# Redesigning a nanobody, mutation by mutation

Our target is a MobA-like NTP transferase domain-containing protein from Alphaproteobacteria.

Target sequence: MRTEHIAAVLLAAGTSSRFGEEDKLMATLRGKPMAAHVLETVASMAFAELVAVTRPIDDAPVLHRKLDRRGYSIIVNDRPQDGMSGSIVRAVRHVLPNRDVRGILICLADMPDVPQTHYNHICLAAEDIRSVVASTDGFSSSPPAFIGRKHFPELLALRGDQGARALLSHGLQIEAPAGILRDIDTPDDLATAG

Starting nanobody, numbered sequentially along the chain: EVQLVESGGGVVQPGRSLRLSCAASGFTLLSYAMHWVRQAPGKGLEWIGYIVNSRYIKYNPSLKSLVTISRDDSTNTLYLQMNSLRAEDTAIYYCAKSNIVPPSGNNLGGIDYWGKGTLVTVSS

Computed backbone of the complex, before any changes:
Amino acid sequence: MRTEHIAAVLLAAGTSSRFGEEDKLMATLRGKPMAAHVLETVASMAFAELVAVTRPIDDAPVLHRKLDRRGYSIIVNDRPQDGMSGSIVRAVRHVLPNRDVRGILICLADMPDVPQTHYNHICLAAEDIRSVVASTDGFSSSPPAFIGRKHFPELLALRGDQGARALLSHGLQIEAPAGILRDIDTPDDLATAG
Amino acid sequence: EVQLVESGGGVVQPGRSLRLSCAASGFTLLSYAMHWVRQAPGKGLEWIGYIVNSRYIKYNPSLKSLVTISRDDSTNTLYLQMNSLRAEDTAIYYCAKSNIVPPSGNNLGGIDYWGKGTLVTVSS
Repeated sequence: MRTEHIAAVLLAAGTSSRFGEEDKLMATLRGKPMAAHVLETVASMAFAELVAVTRPIDDAPVLHRKLDRRGYSIIVNDRPQDGMSGSIVRAVRHVLPNRDVRGILICLADMPDVPQTHYNHICLAAEDIRSVVASTDGFSSSPPAFIGRKHFPELLALRGDQGARALLSHGLQIEAPAGILRDIDTPDDLATAG
Repeated sequence: EVQLVESGGGVVQPGRSLRLSCAASGFTLLSYAMHWVRQAPGKGLEWIGYIVNSRYIKYNPSLKSLVTISRDDSTNTLYLQMNSLRAEDTAIYYCAKSNIVPPSGNNLGGIDYWGKGTLVTVSS
């Protein structure tokens, strides 16, 4: 599917107690903030709409400025206990009125090693509004993932993270090279990625 | 019930072309990576290529110039076009279904369903 029919959804509202008091997404990785790797790559790919789900501006002012400069529509999730599904529901509600959008690409801000070619493979494998295309490391399904518009009612009904994982696991799986799907959760993860 | 039925095999002269068909039932080709794989007499499996859709096709580099994979979504049928056939192309040809798209086609472990195969014999 051409990216002009896809809304990119960047999930950036999570917190990590494993990073202590510092903002994980703003930690420096290879000379720039961790989140900048994903948000800049995704912004360069000519999506129909750029959507980011973030913490409130008072909690993440630098991230809000970077997203705004790159043309993201910013949606606040101020209930981190709602998890990834709460962020997805908010993004889908925002995208639903946009009739040019035939599906969403879910991207995680804490996966800085995913190359543009992998995002392209996910989009390319999505045939139509019925498609579900996920990433796999050979063991489990994860974002980046395409979910066609036919599934938006199911996404709006999500409760907890199990429903989203089930939907991804039943889709087509694009196998990724080792390590590119790692998420950065701790300072040690960041130092290793370095 | 998932079924894959290959057809179009038979005896063909060297230098000729042949098109194999794979009729799929119980699922739509749209949602899967569809493979062609062959096995020559006394040899192991050789991956030919896979198709996800018309924009996402991958071939074994050693066969890329000799084969074309296509599909017809209206008839739910997978095709393998083979050109300039040689005696070494004699094999049983299988179509196969996977929900995993590998970075290369050498990993056949993601295939969850195999057709019965069709024999192609290239002989004078």

None of these binders has been made or assayed; every structure and outcome is a prediction.

## Trial 1: S98I + I100V

We begin in the binder's CDR3, where S98 grazes target L172 and I100 rests against target Q173, both on a strand. The mutant is S98I + I100V; its predicted classification is strongly affinity-reducing.

No reliable pose emerges, so we have no contacts to explain the drop and cannot blame either mutation alone. The starting design remains the current lead.

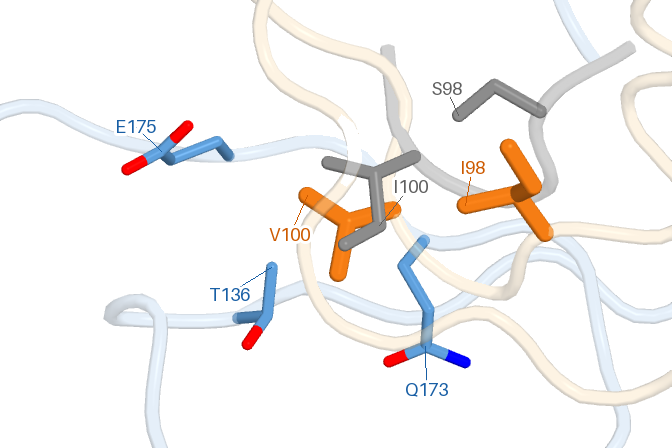
S98I + I100V beside target T136, Q173 and E175, with old side chains gray, new ones orange and target residues blue. Throughout, dashed lines are the polar contacts of just the one model drawn; some don't hold up in repeat predictions, and the text doesn't count them.

## Trial 2: N99Q

Binder N99, also in CDR3, pairs backbone to backbone with target Q173. Glutamine lengthens its side chain by one carbon. For N99Q, the computed call is better.

Q99 keeps that pairing, packs against Q173 and hydrogen-bonds to the backbone of target S169 and G171. The extra length probably brings the amide within reach of those groups. Elsewhere, binder L30 picks up target R130. We carry N99Q forward.

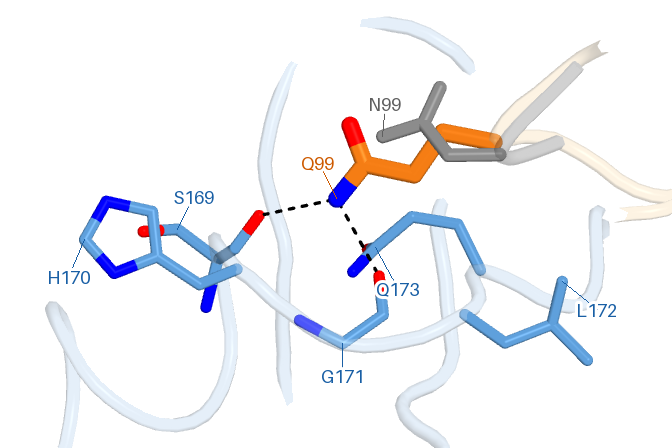
N99Q with target S169, H170, G171, L172 and Q173.

## Trial 3: K58L + P102S

In the binder, CDR2's K58 has no lasting target contact, and CDR3's P102 only brushes target E175. Given K58L + P102S, we would expect improved binding.

L58 also stays clear of the target. S102 and binder N107 now hydrogen-bond to E175, while binder P103 stops packing against it. A hydroxyl suits a carboxylate, making serine the plausible contributor, though the pair does not isolate it. Both mutations join the current lead.

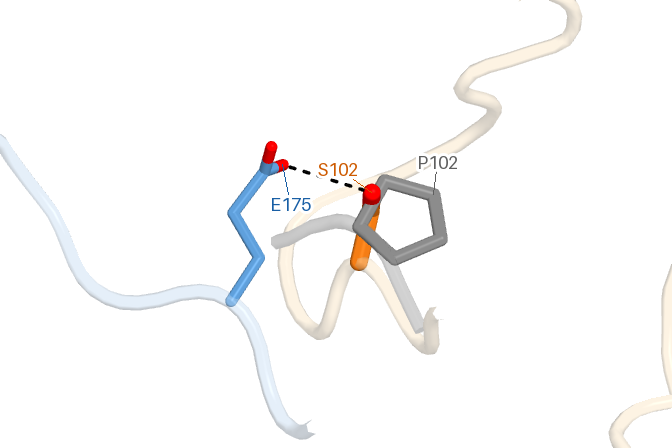
P102S next to target E175.

## Trial 4: L30S

Now to CDR1, where binder L30 leans on E127 in a target loop. The L30S form is predicted to perform on a par with the current lead.

The small serine hardly reaches E127, which suggests that leucine's packing on this charged loop is worth little. We keep L30.

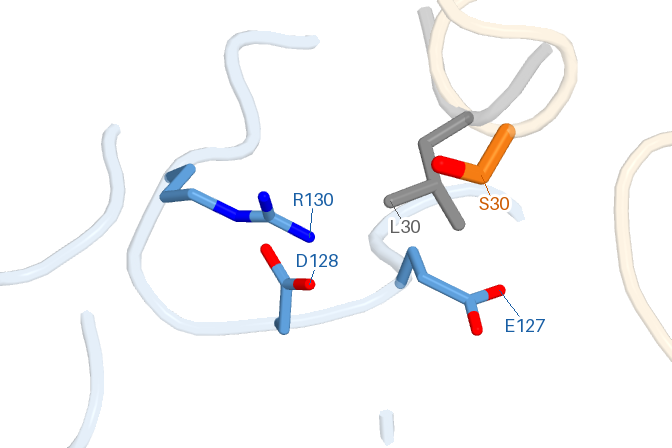
L30S near target E127, D128 and R130.

## Trial 5: S54P

Binder S54 sits in CDR2 without a steady partner on the target. The mutant is S54P; its predicted classification is affinity-neutral.

Proline just skims target E127. Next door, binder N53 gains packing against E127 but loses a hydrogen bond to the backbone of target A125, perhaps an even trade. The current lead is unchanged.

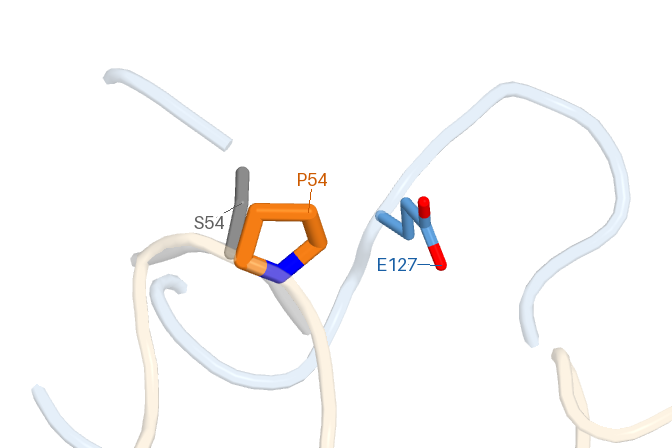
S54P beside target E127.

## Trial 6: Y56F + Q99N

Binder Y56, in CDR2, lies against H121, L124 and A125 on a target helix and hydrogen-bonds to H121. Binder Q99 reaches the backbone of target S169 and G171. For Y56F + Q99N, the computed call is worse.

F56 preserves the packing without the hydrogen bond, N99 keeps only its backbone pairing with target Q173, and binder N53 loses its bond to A125. Undoing N99Q could account for the decline, so the value of the tyrosine hydroxyl stays open. We take neither mutation.

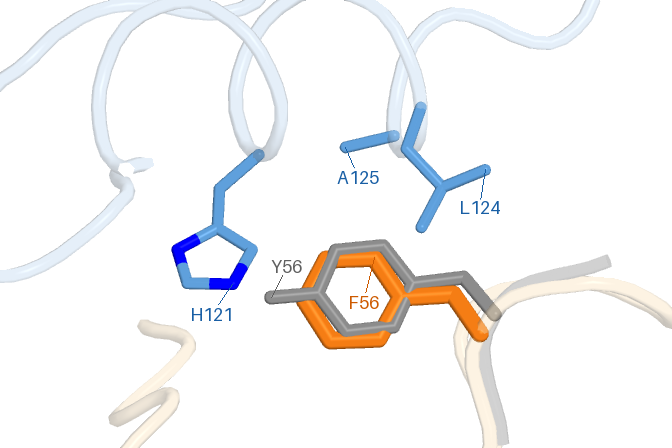
Y56F against target H121, L124 and A125.

## Trial 7: Q99S + P103L

This trial shortens binder Q99, with its bonds to the target backbone, and replaces CDR3's P103, which nestles against target H121 and I174. Given Q99S + P103L, we would expect greatly diminished binding.

S99 retains only the backbone pairing, and L103 touches H121 but not I174. Binder I100 gains packing on target Q173, but binder N53 and N107 lose their bonds to target A125 and E175. Shorter reach and a loop no longer stiffened by proline may both matter. We discard the pair.

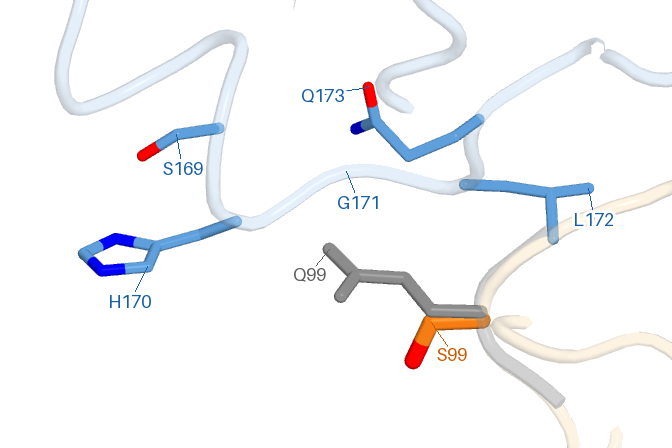
Q99S with the target stretch from S169 to Q173.

## Trial 8: S102G

Binder S102 hydrogen-bonds to target E175, and glycine removes its side chain. The S102G form is predicted to perform worse than the current lead.

G102 scarcely meets E175, binder N107 loses its bond there, and binder V101 and P103 come away from target I174. New contacts with target H170, L172 and Q173 apparently fail to compensate. Serine probably helps both by bonding and by being less flexible than glycine, and it stays.

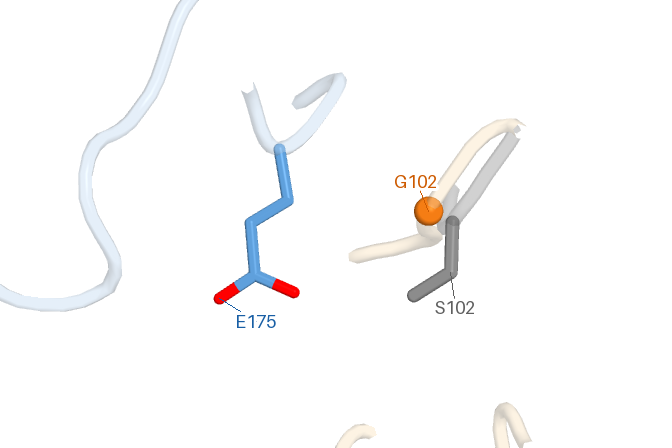
S102G next to target E175.

## Trial 9: L30D + Y32D

Here two acids enter the binder's CDR1, where L30 contacts target E127 and Y32 lightly touches target L172. The mutant is L30D + Y32D; its predicted classification is affinity-neutral.

D30 forms a salt bridge with target R130 but sits near the target's acidic E127 and D128, so attraction and repulsion may cancel. D32 remains marginal. Elsewhere, some packing is gained and some lost, and binder N107's bond to target E175 disappears. The current lead stands.

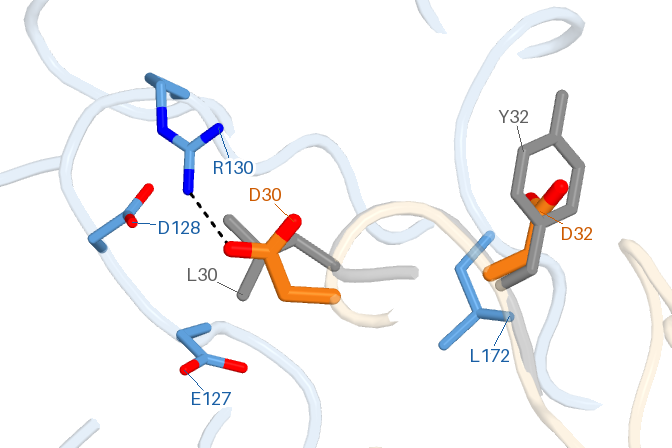
L30D + Y32D with target E127, D128, R130 and L172.

## Trial 10: S31W

Binder S31, in CDR1, makes only glancing contact with target L172. What happens with a much larger side chain? For S31W, the computed call is no difference.

Tryptophan merely grazes target R130 and L172, and presumably buries too little surface to help. We stay with serine.

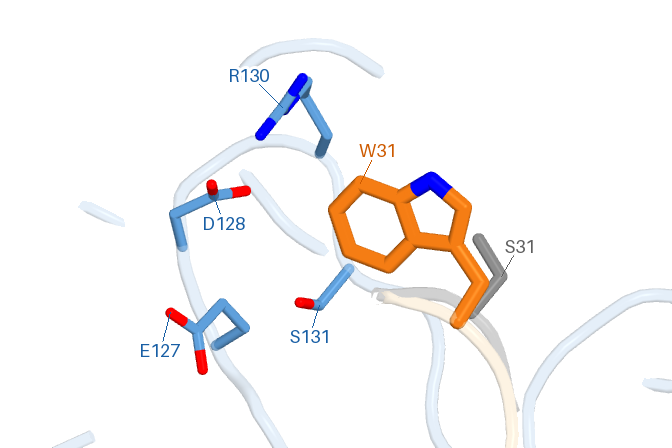
S31W near target E127, D128, R130 and S131.

## Trial 11: R55K

Binder R55, in CDR2, brushes target R2 and L124. Given R55K, we would expect unaltered binding.

Lysine keeps the positive charge and a faint contact with L124. A conservative swap at the fringe of the interface seems to change little, and we leave it behind.

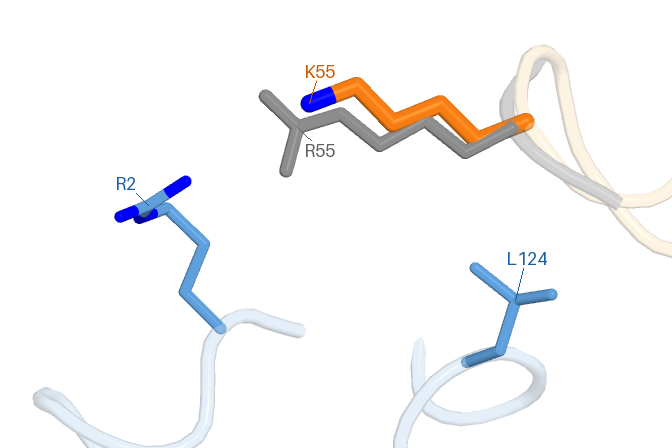
R55K with target R2 and L124.

## Trial 12: S31F + Q99Y

Aromatic rings now replace binder S31, barely in reach of target L172, and binder Q99, bonded to target S169 and G171. The S31F + Q99Y form is predicted to perform about as well as the current lead.

F31 packs against target R130. Y99 keeps only the backbone pairing with target Q173, and binder N53 loses its bond to target A125. The new packing may offset those losses, or tyrosine may simply be tolerated. Either way, a design can hold its level without glutamine here. Neither mutation is adopted.

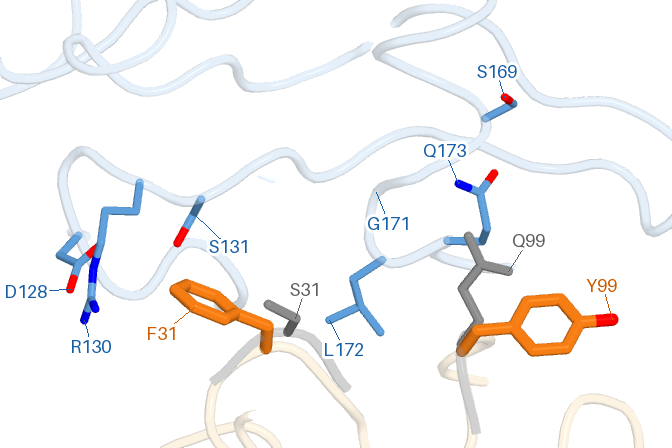
S31F + Q99Y with target residues including R130, S169, G171 and Q173.

## Trial 13: Y56V + Q99E

Binder Y56 covers the target helix at H121, L124 and A125, while binder Q99 offers its amide to the target backbone. The mutant is Y56V + Q99E; its predicted classification is strongly affinity-reducing.

There is no trustworthy pose, so we can reason only from chemistry. Valine lacks the ring's reach, and a charged glutamate cannot donate hydrogen bonds to backbone carbonyls. Either could hurt, and we keep the current lead.

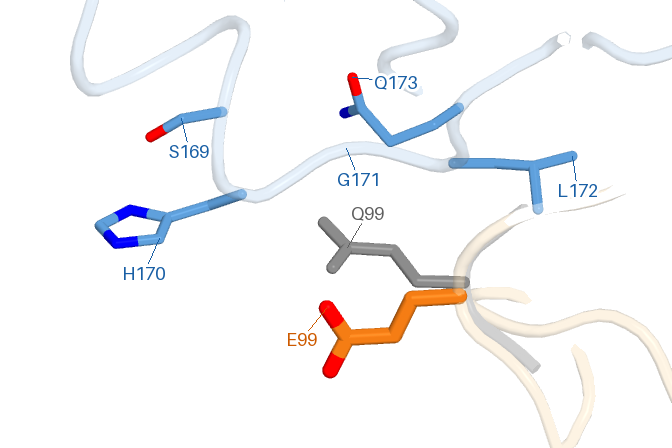
Q99E alongside target S169 through Q173.

## Trial 14: L30W + Y56T

This time binder L30, against target E127, grows, and binder Y56, against the helix, shrinks. For L30W + Y56T, the computed call is far worse.

W30 lies on target R130. T56 hydrogen-bonds to the backbone of target L124 but gives up tyrosine's packing and its bond to target H121. Added packing by binder R55 and Q99 does not rescue the design. Since position 30 tolerates other changes, the missing tyrosine is the likelier cause, though this pair cannot prove it. Both are dropped.

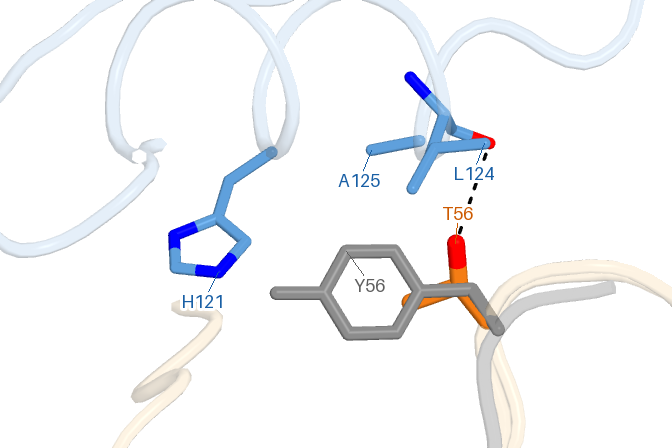
Y56T with target H121, L124 and A125.

## Trial 15: S54P + G110F

Neither binder S54 in CDR2 nor binder G110 in CDR3 has a persistent target contact. Given S54P + G110F, we would expect improved binding.

F110 packs against target E175, while P54 only skims target E127. Binder S31, V52 and N53 gain packing on target G171, L172 and E127, respectively, although binder N107 loses its bond to E175. Because S54P alone is neutral in the same background, the gain probably depends on F110, alone or together with proline. Its ring may cover glutamate's nonpolar stem. We carry both forward.

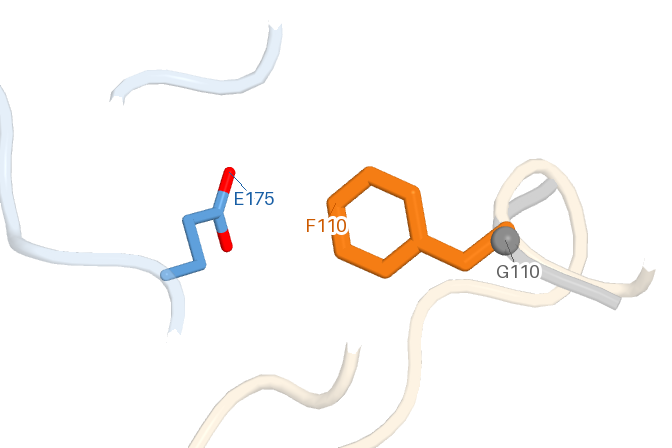
G110F beside target E175.

## Trial 16: A33D + V52G

Binder A33, in CDR1, just reaches target L172, and binder V52, in CDR2, sits against target A125 and L172. The A33D + V52G form is predicted to perform far worse than the current lead.

Without a dependable pose, contacts cannot tell us why. Removing valine may leave a gap, and aspartate may put a charge against a hydrophobic surface. Neither is kept.

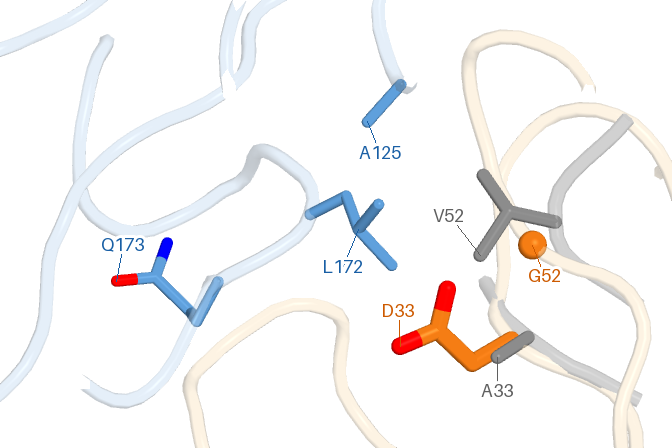
A33D + V52G laid onto the earlier design's pose, with target A125, L172 and Q173.

## Trial 17: Y56T

Now threonine alone replaces binder Y56, which still packs along the helix and bonds to target H121. The mutant is Y56T; its predicted classification is strongly affinity-reducing.

T56 makes no stable target contact, and the pose shifts. Here we can assign the loss to a single mutation, and infer that tyrosine's broad ring helps seat the nanobody. Y56 stays.

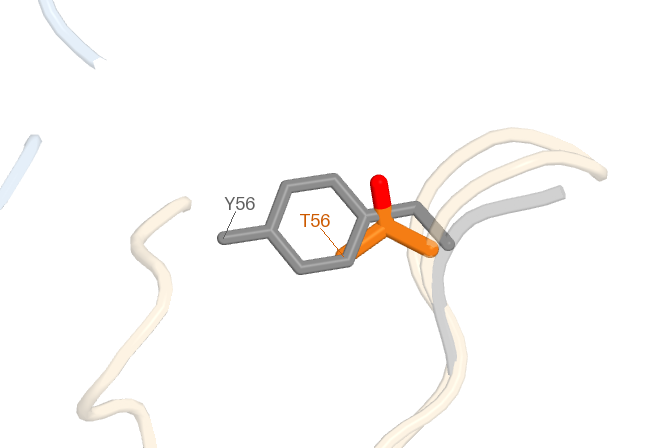
Y56T, with the old binder laid onto the new pose and no target residue close enough to draw.

## Trial 18: N53R + Q99I

Binder N53, in CDR2, hydrogen-bonds to the backbone of target L124 and A125 and touches target E127. Binder Q99 bonds similarly to target S169 and G171. For N53R + Q99I, the computed call is far worse.

R53 gains a salt bridge with E127 and keeps the A125 bond, but loses the one to L124. I99 keeps its backbone pairing and trades its side-chain bonds for packing on target G171 and L172, which binder S31 and V52 let go of. The new contacts seem a poor substitute for well-placed amides, though we cannot divide the blame. The current lead stands.

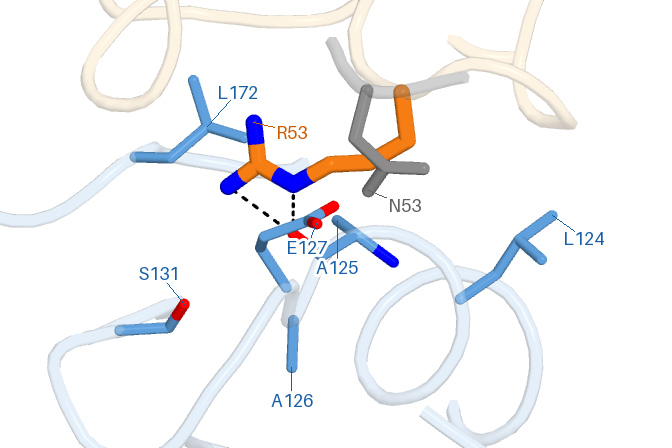
N53R among target L124, A125, A126, E127, S131 and L172.

## S54P + K58L + N99Q + P102S + G110F: what this target wants

The best design overall comes from trial 15. It has a confidently modelled interface and is predicted to bind far better than the start.

Final sequence: EVQLVESGGGVVQPGRSLRLSCAASGFTLLSYAMHWVRQAPGKGLEWIGYIVNPRYILYNPSLKSLVTISRDDSTNTLYLQMNSLRAEDTAIYYCAKSQIVSPSGNNLGFIDYWGKGTLVTVSS

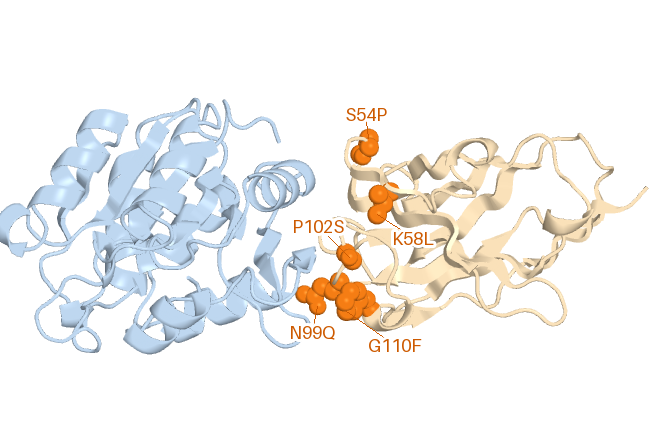
The whole final complex, with the target pale blue, the binder pale orange and side chains that differ from the start as orange spheres.

So what do the predictions favor? First, they favor a CDR3 running along the target strand, with binder Q99 and V101 pairing with its backbone at Q173 and E175. At position 99, glutamine does better than asparagine, apparently by reaching the backbone of target S169 and G171. Nonpolar binder side chains flank this pairing: I100 on target T136 and Q173, P103 on H121 and I174, and the aromatic F110 on E175. At binder position 102, serine is preferred to glycine.

Second, they favor a CDR2 that covers the target helix, with a large aromatic at 56, a hydrophobic residue at 52 against target A125 and L172, and probably a compact amide at 53. The evidence is firmest for Y56, since the other two change only in paired mutations.

Finally, the predictions argue against shrinking binder Y56 and, less directly, against hollowing out position 52, charging position 33 or disturbing S98, I100 and P103. Binder positions 30, 31 and 55 tolerate substitutions without rewarding them, and neither variant that places a new salt-bridging side chain against the target's charged loop comes out ahead. Backbone hydrogen bonds and close packing look like the better investment.